Which side chains suit a nanobody binding this RidA family protein from Flavobacterium?

Target, RidA family protein: MIIFTQTVVVKTGNFKTLYISGQIGDGVDLEAQTITTFQNLKKQLSNCNATFKDVVKMNTYVVNFNPEIDLPIFRKVRKEFLGNENYAASTLVGVESLGRKEWLIEIEAIAVVE
Binder, starting nanobody (VHH): QVQLQESGGGLVQAGGSLRLSCAVSGITVGDYDFYWYRQAPGKQRELVAIILSDGEPYYADSAKGRFTISRDNTKNTVYLQMDNLKPEDTAVYYCNAHNPKGSYWGQGTQVTVSS

Backbone model:
Amino acid sequence: MIIFTQTVVVKTGNFKTLYISGQIGDGVDLEAQTITTFQNLKKQLSNCNATFKDVVKMNTYVVNFNPEIDLPIFRKVRKEFLGNENYAASTLVGVESLGRKEWLIEIEAIAVVE
Amino acid sequence: QVQLQESGGGLVQAGGSLRLSCAVSGITVGDYDFYWYRQAPGKQRELVAIILSDGEPYYADSAKGRFTISRDNTKNTVYLQMDNLKPEDTAVYYCNAHNPKGSYWGQGTQVTVSS
């Protein structure tokens, strides 16, 4: 039996650090999965009274990443959810596969709130 | 077997409204995310709107402020209300359901917006 926590909260003084498990979204293509992944990430943040402005680090994993095709899609969707402000340190890399063959993108994040 | 059947398309003048329906059988609409896509002749299919299983909507830029996605769990049906229609909204509209178990498509309904 495998049990995983969507978000682990670590308290230090007056701050909470949120370690948000990699989020996955449904959809037939990269655009739909990126959108639903960001929607799920927003829900994890909201459950801890946080927003994307509180995210300090994001790691994005895209299956068989093609920068010419996939990066514009990712950047468009990211802008829709995060706006033009760049609040977080960010890594985006290509991978061969994720935990299921139909998954095209996974995003994990670390946030800090008071 | 899972079936998605779109209806409600047709010919409408610019500025008018249409409500598309996606009648669903074989699965429960509340257990799936639902998507509306459209495809005009000679163009790639494009995303229009999403409704997540928990009811959260998303709209592409082309749809924001004019289109509303919704569902009725008692009728097992997903809707796309389209207001202030423009000629560039002319396309075949498809509903799609997706989760880890599978991806299902309807046959599409034609929307034609005349100027």

Residues are numbered sequentially along each chain as shown, so binder numbers may differ from the usual antibody schemes. Everything below about structure or binding comes from computational prediction; nothing here has been measured.

The site on the target has two parts. One is a loop, D26 to D29, with two acidic residues around a glycine and a valine. The other is helical: E31, A32, I35, T36, Q39, N40 and K43 form one stretch, with E80 and F81 beside it. It is a mixed surface, with greasy patches at A32, I35 and F81, polar groups at T36, Q39 and N40, a positive charge at K43 and negative charges around the edges.

In the starting design, the binder's CDR1 residue Y35 and its framework residues Y37 and R45 face the loop, along with H98 from CDR3. R45 forms a salt bridge with target D29. CDR2 covers the helices: I50 and L52 lie against I35, T36 and Q39, D54 and E56 pair with K43, and Y58 reaches I35, E80 and F81. Each trial below changes the running best, which is replaced only when a mutation is predicted to improve on it.

1. The first trial makes P57S in the starting design, and computed binding goes down. P57 sits in CDR2 and makes only a light contact with target Q39; S57 makes no lasting contact at all. Elsewhere, K64 gains a salt bridge with E80, but Y35 loses its hydrogen bond to the backbone of G27, and L52 and E56 lose packing on T36 and Q39. One possible reason is that serine is more flexible than proline and holds CDR2 less firmly. The starting design remains the running best.

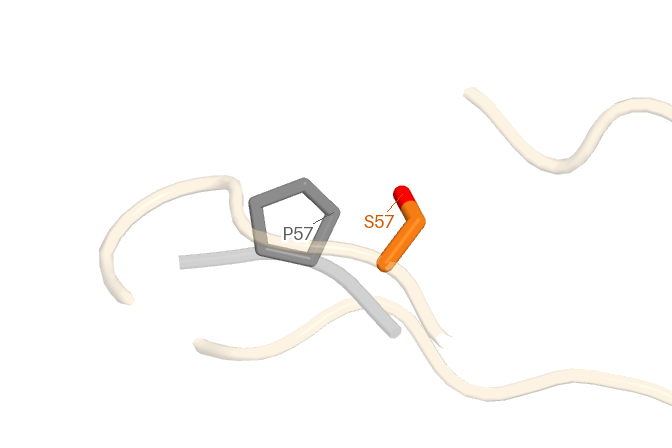
P57S in close-up, with the old side chain in gray and the new one in orange; no target residue, which would be blue, is close enough to be drawn. Here and below, any dashes link polar atoms that lie close in one sampled model; the discussion ignores those that don't recur across predictions.

2. Next is L52Q, also in CDR2, and it outperforms the starting design in silico by a wide margin. L52 packs on target T36 and Q39. Q52 keeps that packing and adds hydrogen bonds to N40 and K43. There are losses too: Y37 no longer hydrogen-bonds to D29, and E56 gives up its packing on Q39 and its salt bridge with K43. The likely gain is that a polar side chain suits these polar neighbors better than leucine does. The design with L52Q becomes the running best.

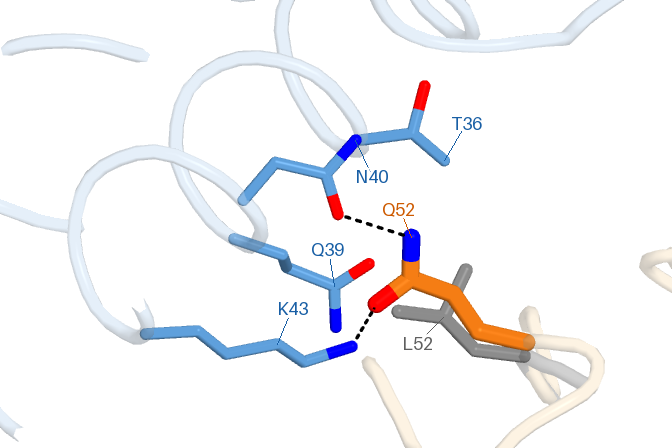
L52Q in close-up, with target residues T36, Q39, N40 and K43.

3. Y58D changes a CDR2 tyrosine at the far end of the helical patch, and it is expected to be a much weaker binder. Y58 packs on target I35, E80 and F81 and hydrogen-bonds to E80. With D58 the model no longer places the binder confidently, so there are no new contacts to read. Aspartate is small and negative, and it would face the negative E80, which probably counts against it. The running best is unchanged.

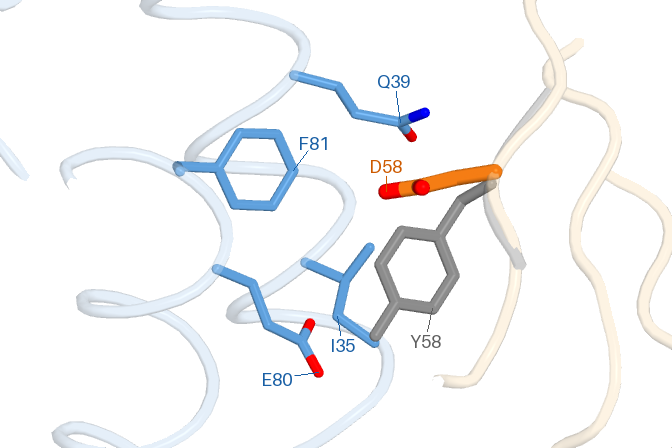
Y58D laid onto the earlier design's pose, with target residues I35, Q39, E80 and F81.

4. Y58S, at the same position, also underperforms the running best heavily in silico. The contacts at stake are again those with I35, E80 and F81, and again the predicted complex loses its confident arrangement. Serine carries no charge, so repulsion from E80 can't be the whole story at this position. The lost aromatic bulk is a plausible common factor. L52Q still stands as the only change carried forward.

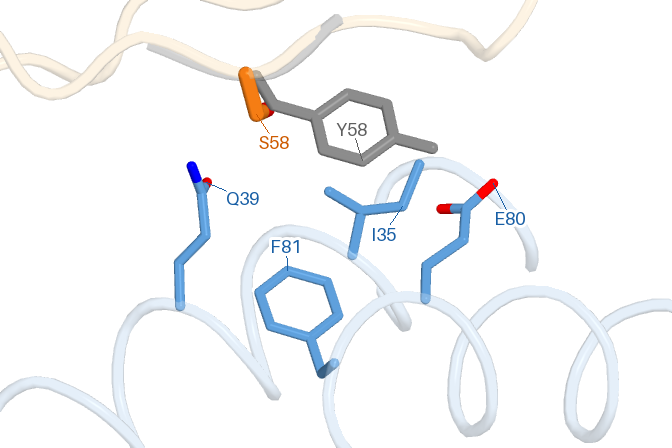
Y58S laid onto the earlier design's pose, with target residues I35, Q39, E80 and F81.

5. Y35T moves to CDR1, and computed binding goes down. Y35 hydrogen-bonds to the backbone of target D26 and G27 and packs on G27 and A32. T35 is too short to keep any of this and has no steady contact with the target. L47 now packs on A32 and I35, and E56 on Q39, but this evidently doesn't make up for the loss. The running best keeps Y35.

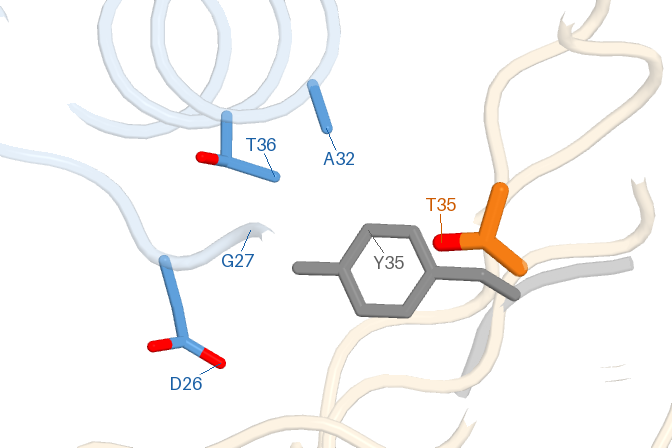
Y35T in close-up, with target residues D26, G27, A32 and T36.

6. Y35Q puts a longer polar side chain in the same place, and it is expected to reduce affinity strongly. Q35 only brushes G27, V28 and A32, and the hydrogen bonds to the loop backbone are gone. I50 picks up some packing on A32. Being polar is apparently not enough here, since glutamine lacks tyrosine's broad aromatic ring. The mutation is not kept.

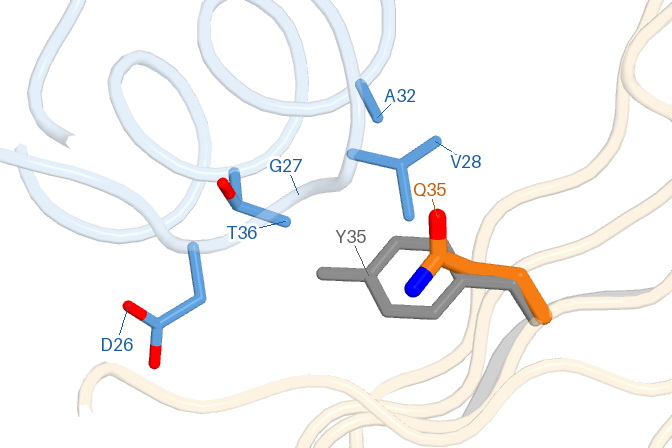
Y35Q in close-up, with target residues D26, G27, V28, A32 and T36.

7. Y35A cuts the side chain back to a single methyl group, and computed binding falls a long way. A35 has no steady contact with the target, so both the hydrogen bonds to D26 and G27 and the packing on G27 and A32 disappear. I50 gains packing on A32 and E56 on Q39, as neighbors partly fill in. Lost size and lost polarity probably both matter, though the contacts don't show why alanine fares worse than the equally contact-poor threonine. Y35 stays.

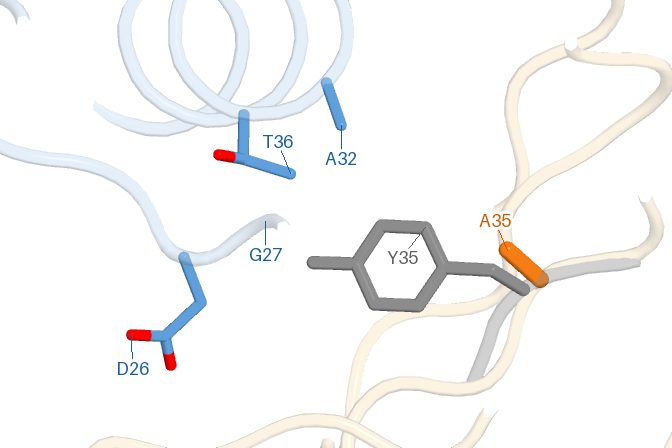
Y35A in close-up, with target residues D26, G27, A32 and T36.

8. D54S, in CDR2, is expected to be a weaker binder than the running best. D54 forms a salt bridge with target K43, while S54 offers only a hydrogen bond to it. Y37 regains its hydrogen bond to D29 and E56 packs on Q39, but E56 no longer packs on K43. The simplest inference is that the positive lysine prefers a negative partner to a neutral one. D54 is retained.

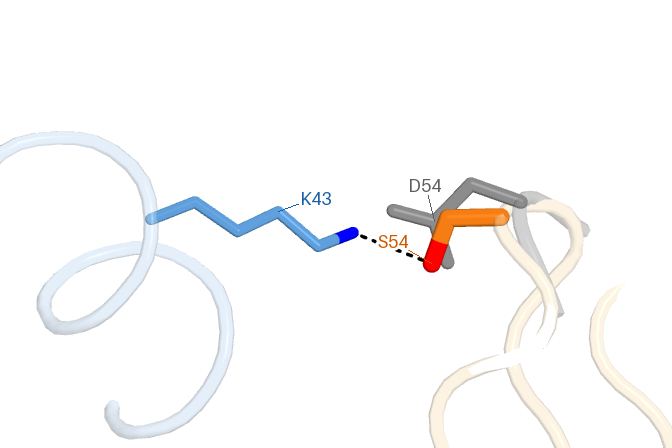
D54S in close-up, with target residue K43.

9. Y58L returns to the far end of CDR2, and it falls far behind the running best in the predictions. Leucine could in principle suit greasy I35 and F81, yet the model finds no arrangement it trusts. Leucine has neither an aromatic ring nor a polar group to offer E80, which may be why grease alone doesn't replace tyrosine. The running best remains as it was.

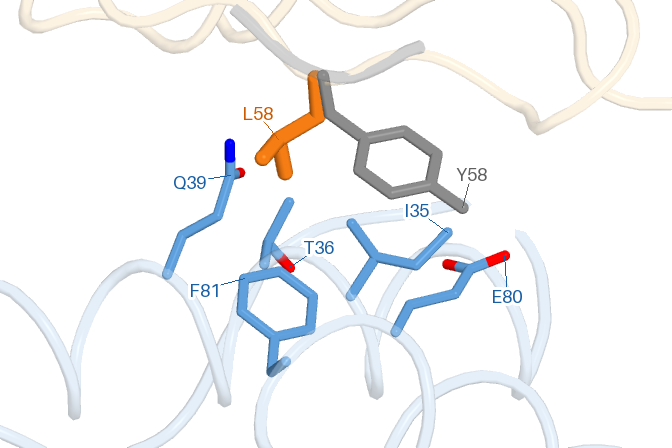
Y58L laid onto the earlier design's pose, with target residues I35, T36, Q39, E80 and F81.

10. Y35I is the greasy option in CDR1, and it is expected to reduce affinity by a large amount. I35 of the binder touches target G27 and A32 only lightly and cannot make the hydrogen bonds to the backbone of D26 and G27. Binder D33 now packs on D26, Y37 hydrogen-bonds to D29, and L47 packs on A32. Those gains don't rescue the design, probably because isoleucine has no polar group for the loop. The mutation is dropped.

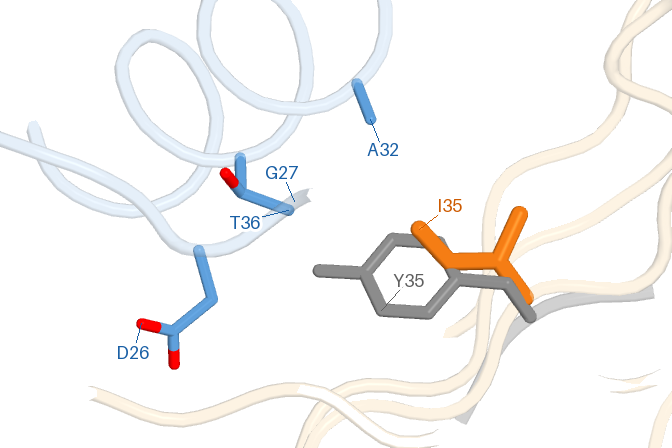
Y35I in close-up, with target residues D26, G27, A32 and T36.

11. Q52E swaps the CDR2 glutamine for its negatively charged near-twin, and computed binding goes down sharply. Q52 packs on T36 and Q39 and hydrogen-bonds to N40 and K43; with E52, the model loses confidence in the whole arrangement. A negative charge near K43 might look attractive on paper, so the contacts don't explain this result. One possibility is crowding of like charges, since binder D54 and E56 already sit close to the same lysine. Q52 stays in the running best.

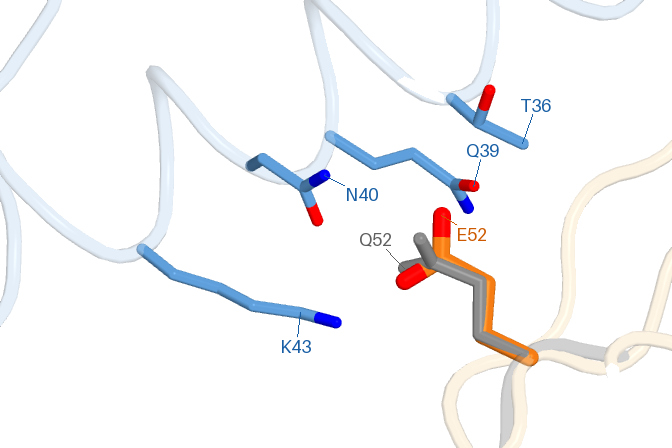
Q52E laid onto the earlier design's pose, with target residues T36, Q39, N40 and K43.

12. N96D is in CDR3, and it too is predicted to be a far weaker binder. N96 does little in the running best beyond a light touch on target V28, yet with D96 no dependable pose emerges. The lost contact is too small to account for that. The added negative charge, close to a loop that already holds D26 and D29, is a likelier culprit. N96 is kept.

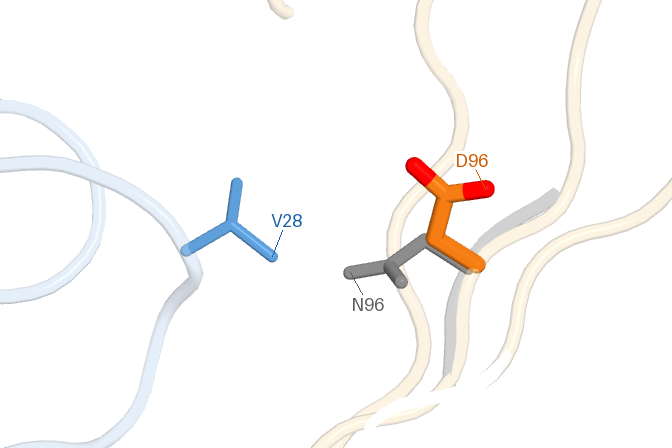
N96D laid onto the earlier design's pose, with target residue V28.

13. Y58Q tries a longer polar side chain at position 58, and it underperforms badly in silico. Glutamine could in principle hydrogen-bond to E80, but the prediction doesn't settle on a reliable complex. What glutamine can't supply is an aromatic surface for I35 and F81, which fits the other replacements tried here so far. The running best still has Y58.

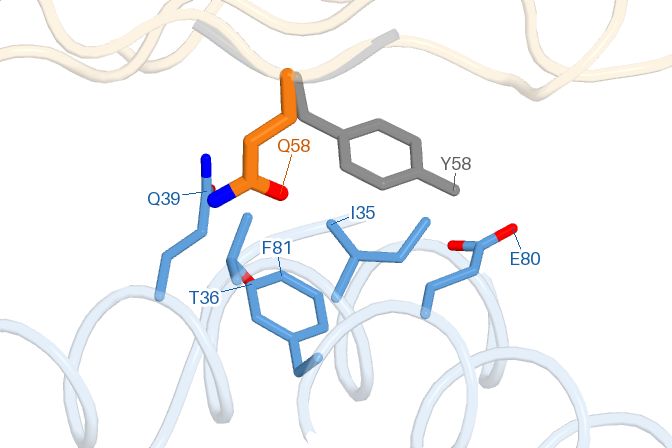
Y58Q laid onto the earlier design's pose, with target residues I35, T36, Q39, E80 and F81.

14. Y58W exchanges one aromatic residue for a larger one, and this time computed binding goes up. W58 keeps everything Y58 did: packing on I35, E80 and F81, and the hydrogen bond to E80. Around it, Y37 gains a hydrogen bond to D29, L47 packs on A32, and K64 forms a salt bridge with E80. Tryptophan's larger aromatic surface probably helps, although the neighbors' gains may contribute as well. The running best now carries L52Q and Y58W.

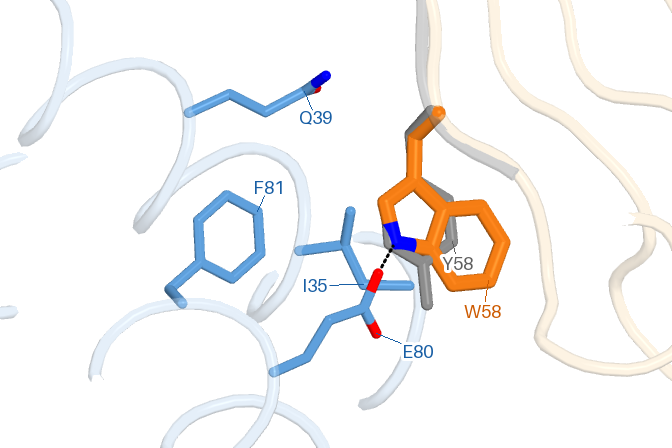
Y58W in close-up, with target residues I35, Q39, E80 and F81.

15. Y35R places a positive charge in CDR1, and it is expected to be a much weaker binder. Target D26 is close by, so an arginine might seem welcome, but the model gives no trustworthy pose and the contacts of Y35 with D26, G27 and A32 can't be counted on. Charge evidently doesn't stand in for an aromatic ring here. The running best is untouched.

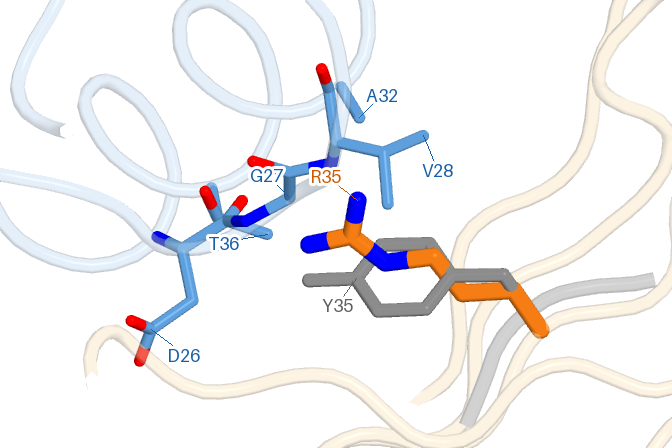
Y35R laid onto the earlier design's pose, with target residues D26, G27, V28, A32 and T36.

16. S103D, in CDR3, lowers computed binding. S103 makes slight contact with target V28, and D103 does the same, so the listed contacts don't explain the drop. Another negative charge near the acidic loop is a reasonable suspect, as with N96D. S103 stays.

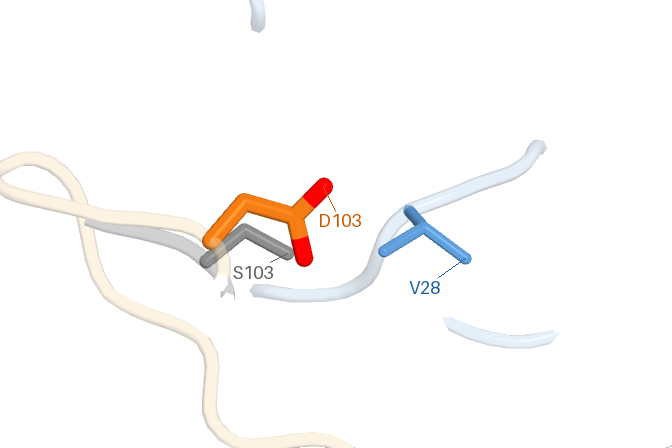
S103D in close-up, with target residue V28.

17. I50V trims a CDR2 side chain by one carbon, and it underperforms the running best in silico. I50 packs on target I35 and T36, whereas V50 just grazes T36 and Q39. Y35 gains packing on T36 and E56 on Q39, without restoring the balance. The smaller side chain probably fills the space beside I35 less well. I50 is kept.

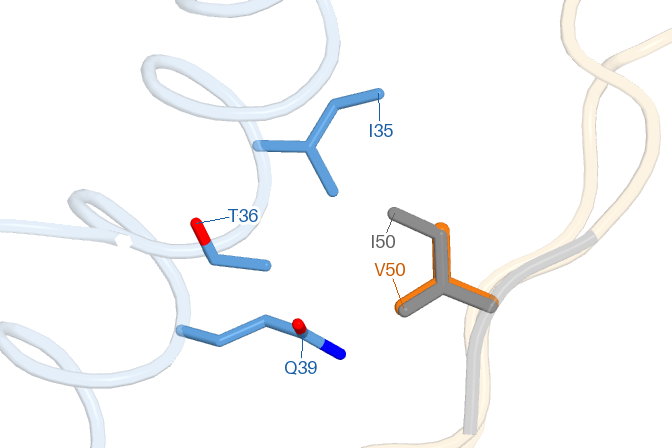
I50V in close-up, with target residues I35, T36 and Q39.

18. Q52I brings a greasy side chain back to position 52, and it is expected to reduce affinity. I52 has only light contact with T36 and Q39, and the hydrogen bonds to N40 and K43 are lost. E56 also stops packing on K43, and the backbone of P57 loses its hydrogen bond to Q39, while Y35 gains packing on D26. As with the original leucine, the likely shortfall is the lack of a polar group. Q52 remains.

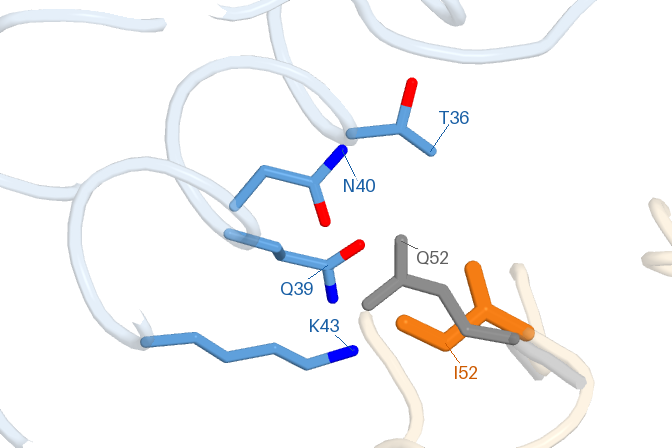
Q52I in close-up, with target residues T36, Q39, N40 and K43.

19. D54N removes the charge from D54 while hardly changing its size, and computed binding drops steeply. The salt bridge with K43 goes, and N54 finds no steady partner on the target. The pose itself shifts: L47 loses its packing on E31, Q52 its hydrogen bond to K43, and E56 its packing on K43. Loss of the negative charge is the natural explanation, though the shift makes it hard to say how much each change costs. D54 stays.

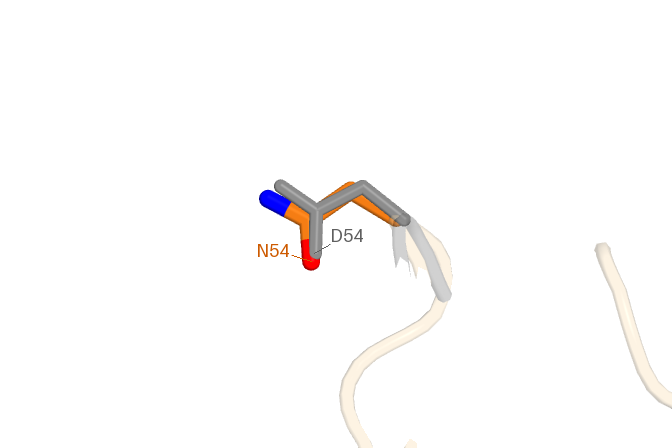
D54N, with the old binder laid onto the new pose; no target residue is close enough to be drawn.

The overall best is therefore the starting nanobody with L52Q/Y58W, which is predicted to bind far better than the start, in a confidently modelled complex.

Final design, L52Q/Y58W: QVQLQESGGGLVQAGGSLRLSCAVSGITVGDYDFYWYRQAPGKQRELVAIIQSDGEPWYADSAKGRFTISRDNTKNTVYLQMDNLKPEDTAVYYCNAHNPKGSYWGQGTQVTVSS

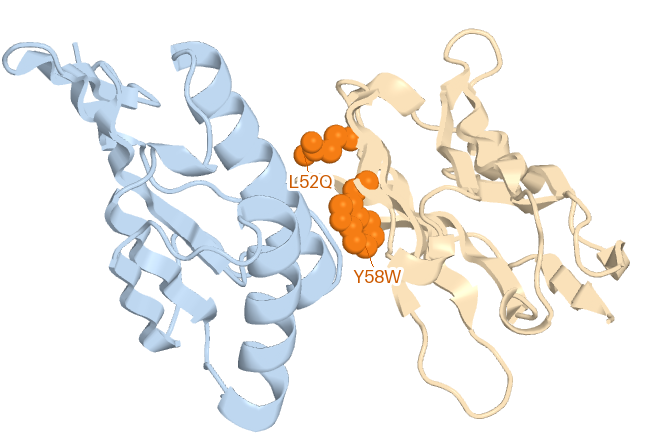
The whole final complex, with the target in pale blue, the binder in pale orange, and the changed side chains at positions 52 and 58 as orange spheres.

What does this target want from a binder? The predictions favor a large aromatic side chain at position 58, set against I35, E80 and F81. Tryptophan does better than tyrosine there, while small, acidic, greasy or merely polar replacements all fail. At position 35 they favor tyrosine, which combines packing on G27 and A32 with hydrogen bonds to the loop backbone; none of the five replacements matches it.

Facing T36, Q39, N40 and K43, position 52 does best with a neutral polar side chain. Glutamine beats leucine, isoleucine and glutamate. Position 54 should stay acidic to pair with K43, since both serine and asparagine cost predicted binding. Isoleucine at 50 and proline at 57 are also worth keeping, though each rests on a single substitution.

The thing to avoid is extra negative charge near the D26 to D29 loop, as N96D and S103D suggest, though their contacts don't prove the cause. R45, which pairs with D29 in the final model, looks sensible to keep but was never varied. Nor were D33 and D61, which sit close to the like-charged D26 and E80 and would be reasonable positions to explore next.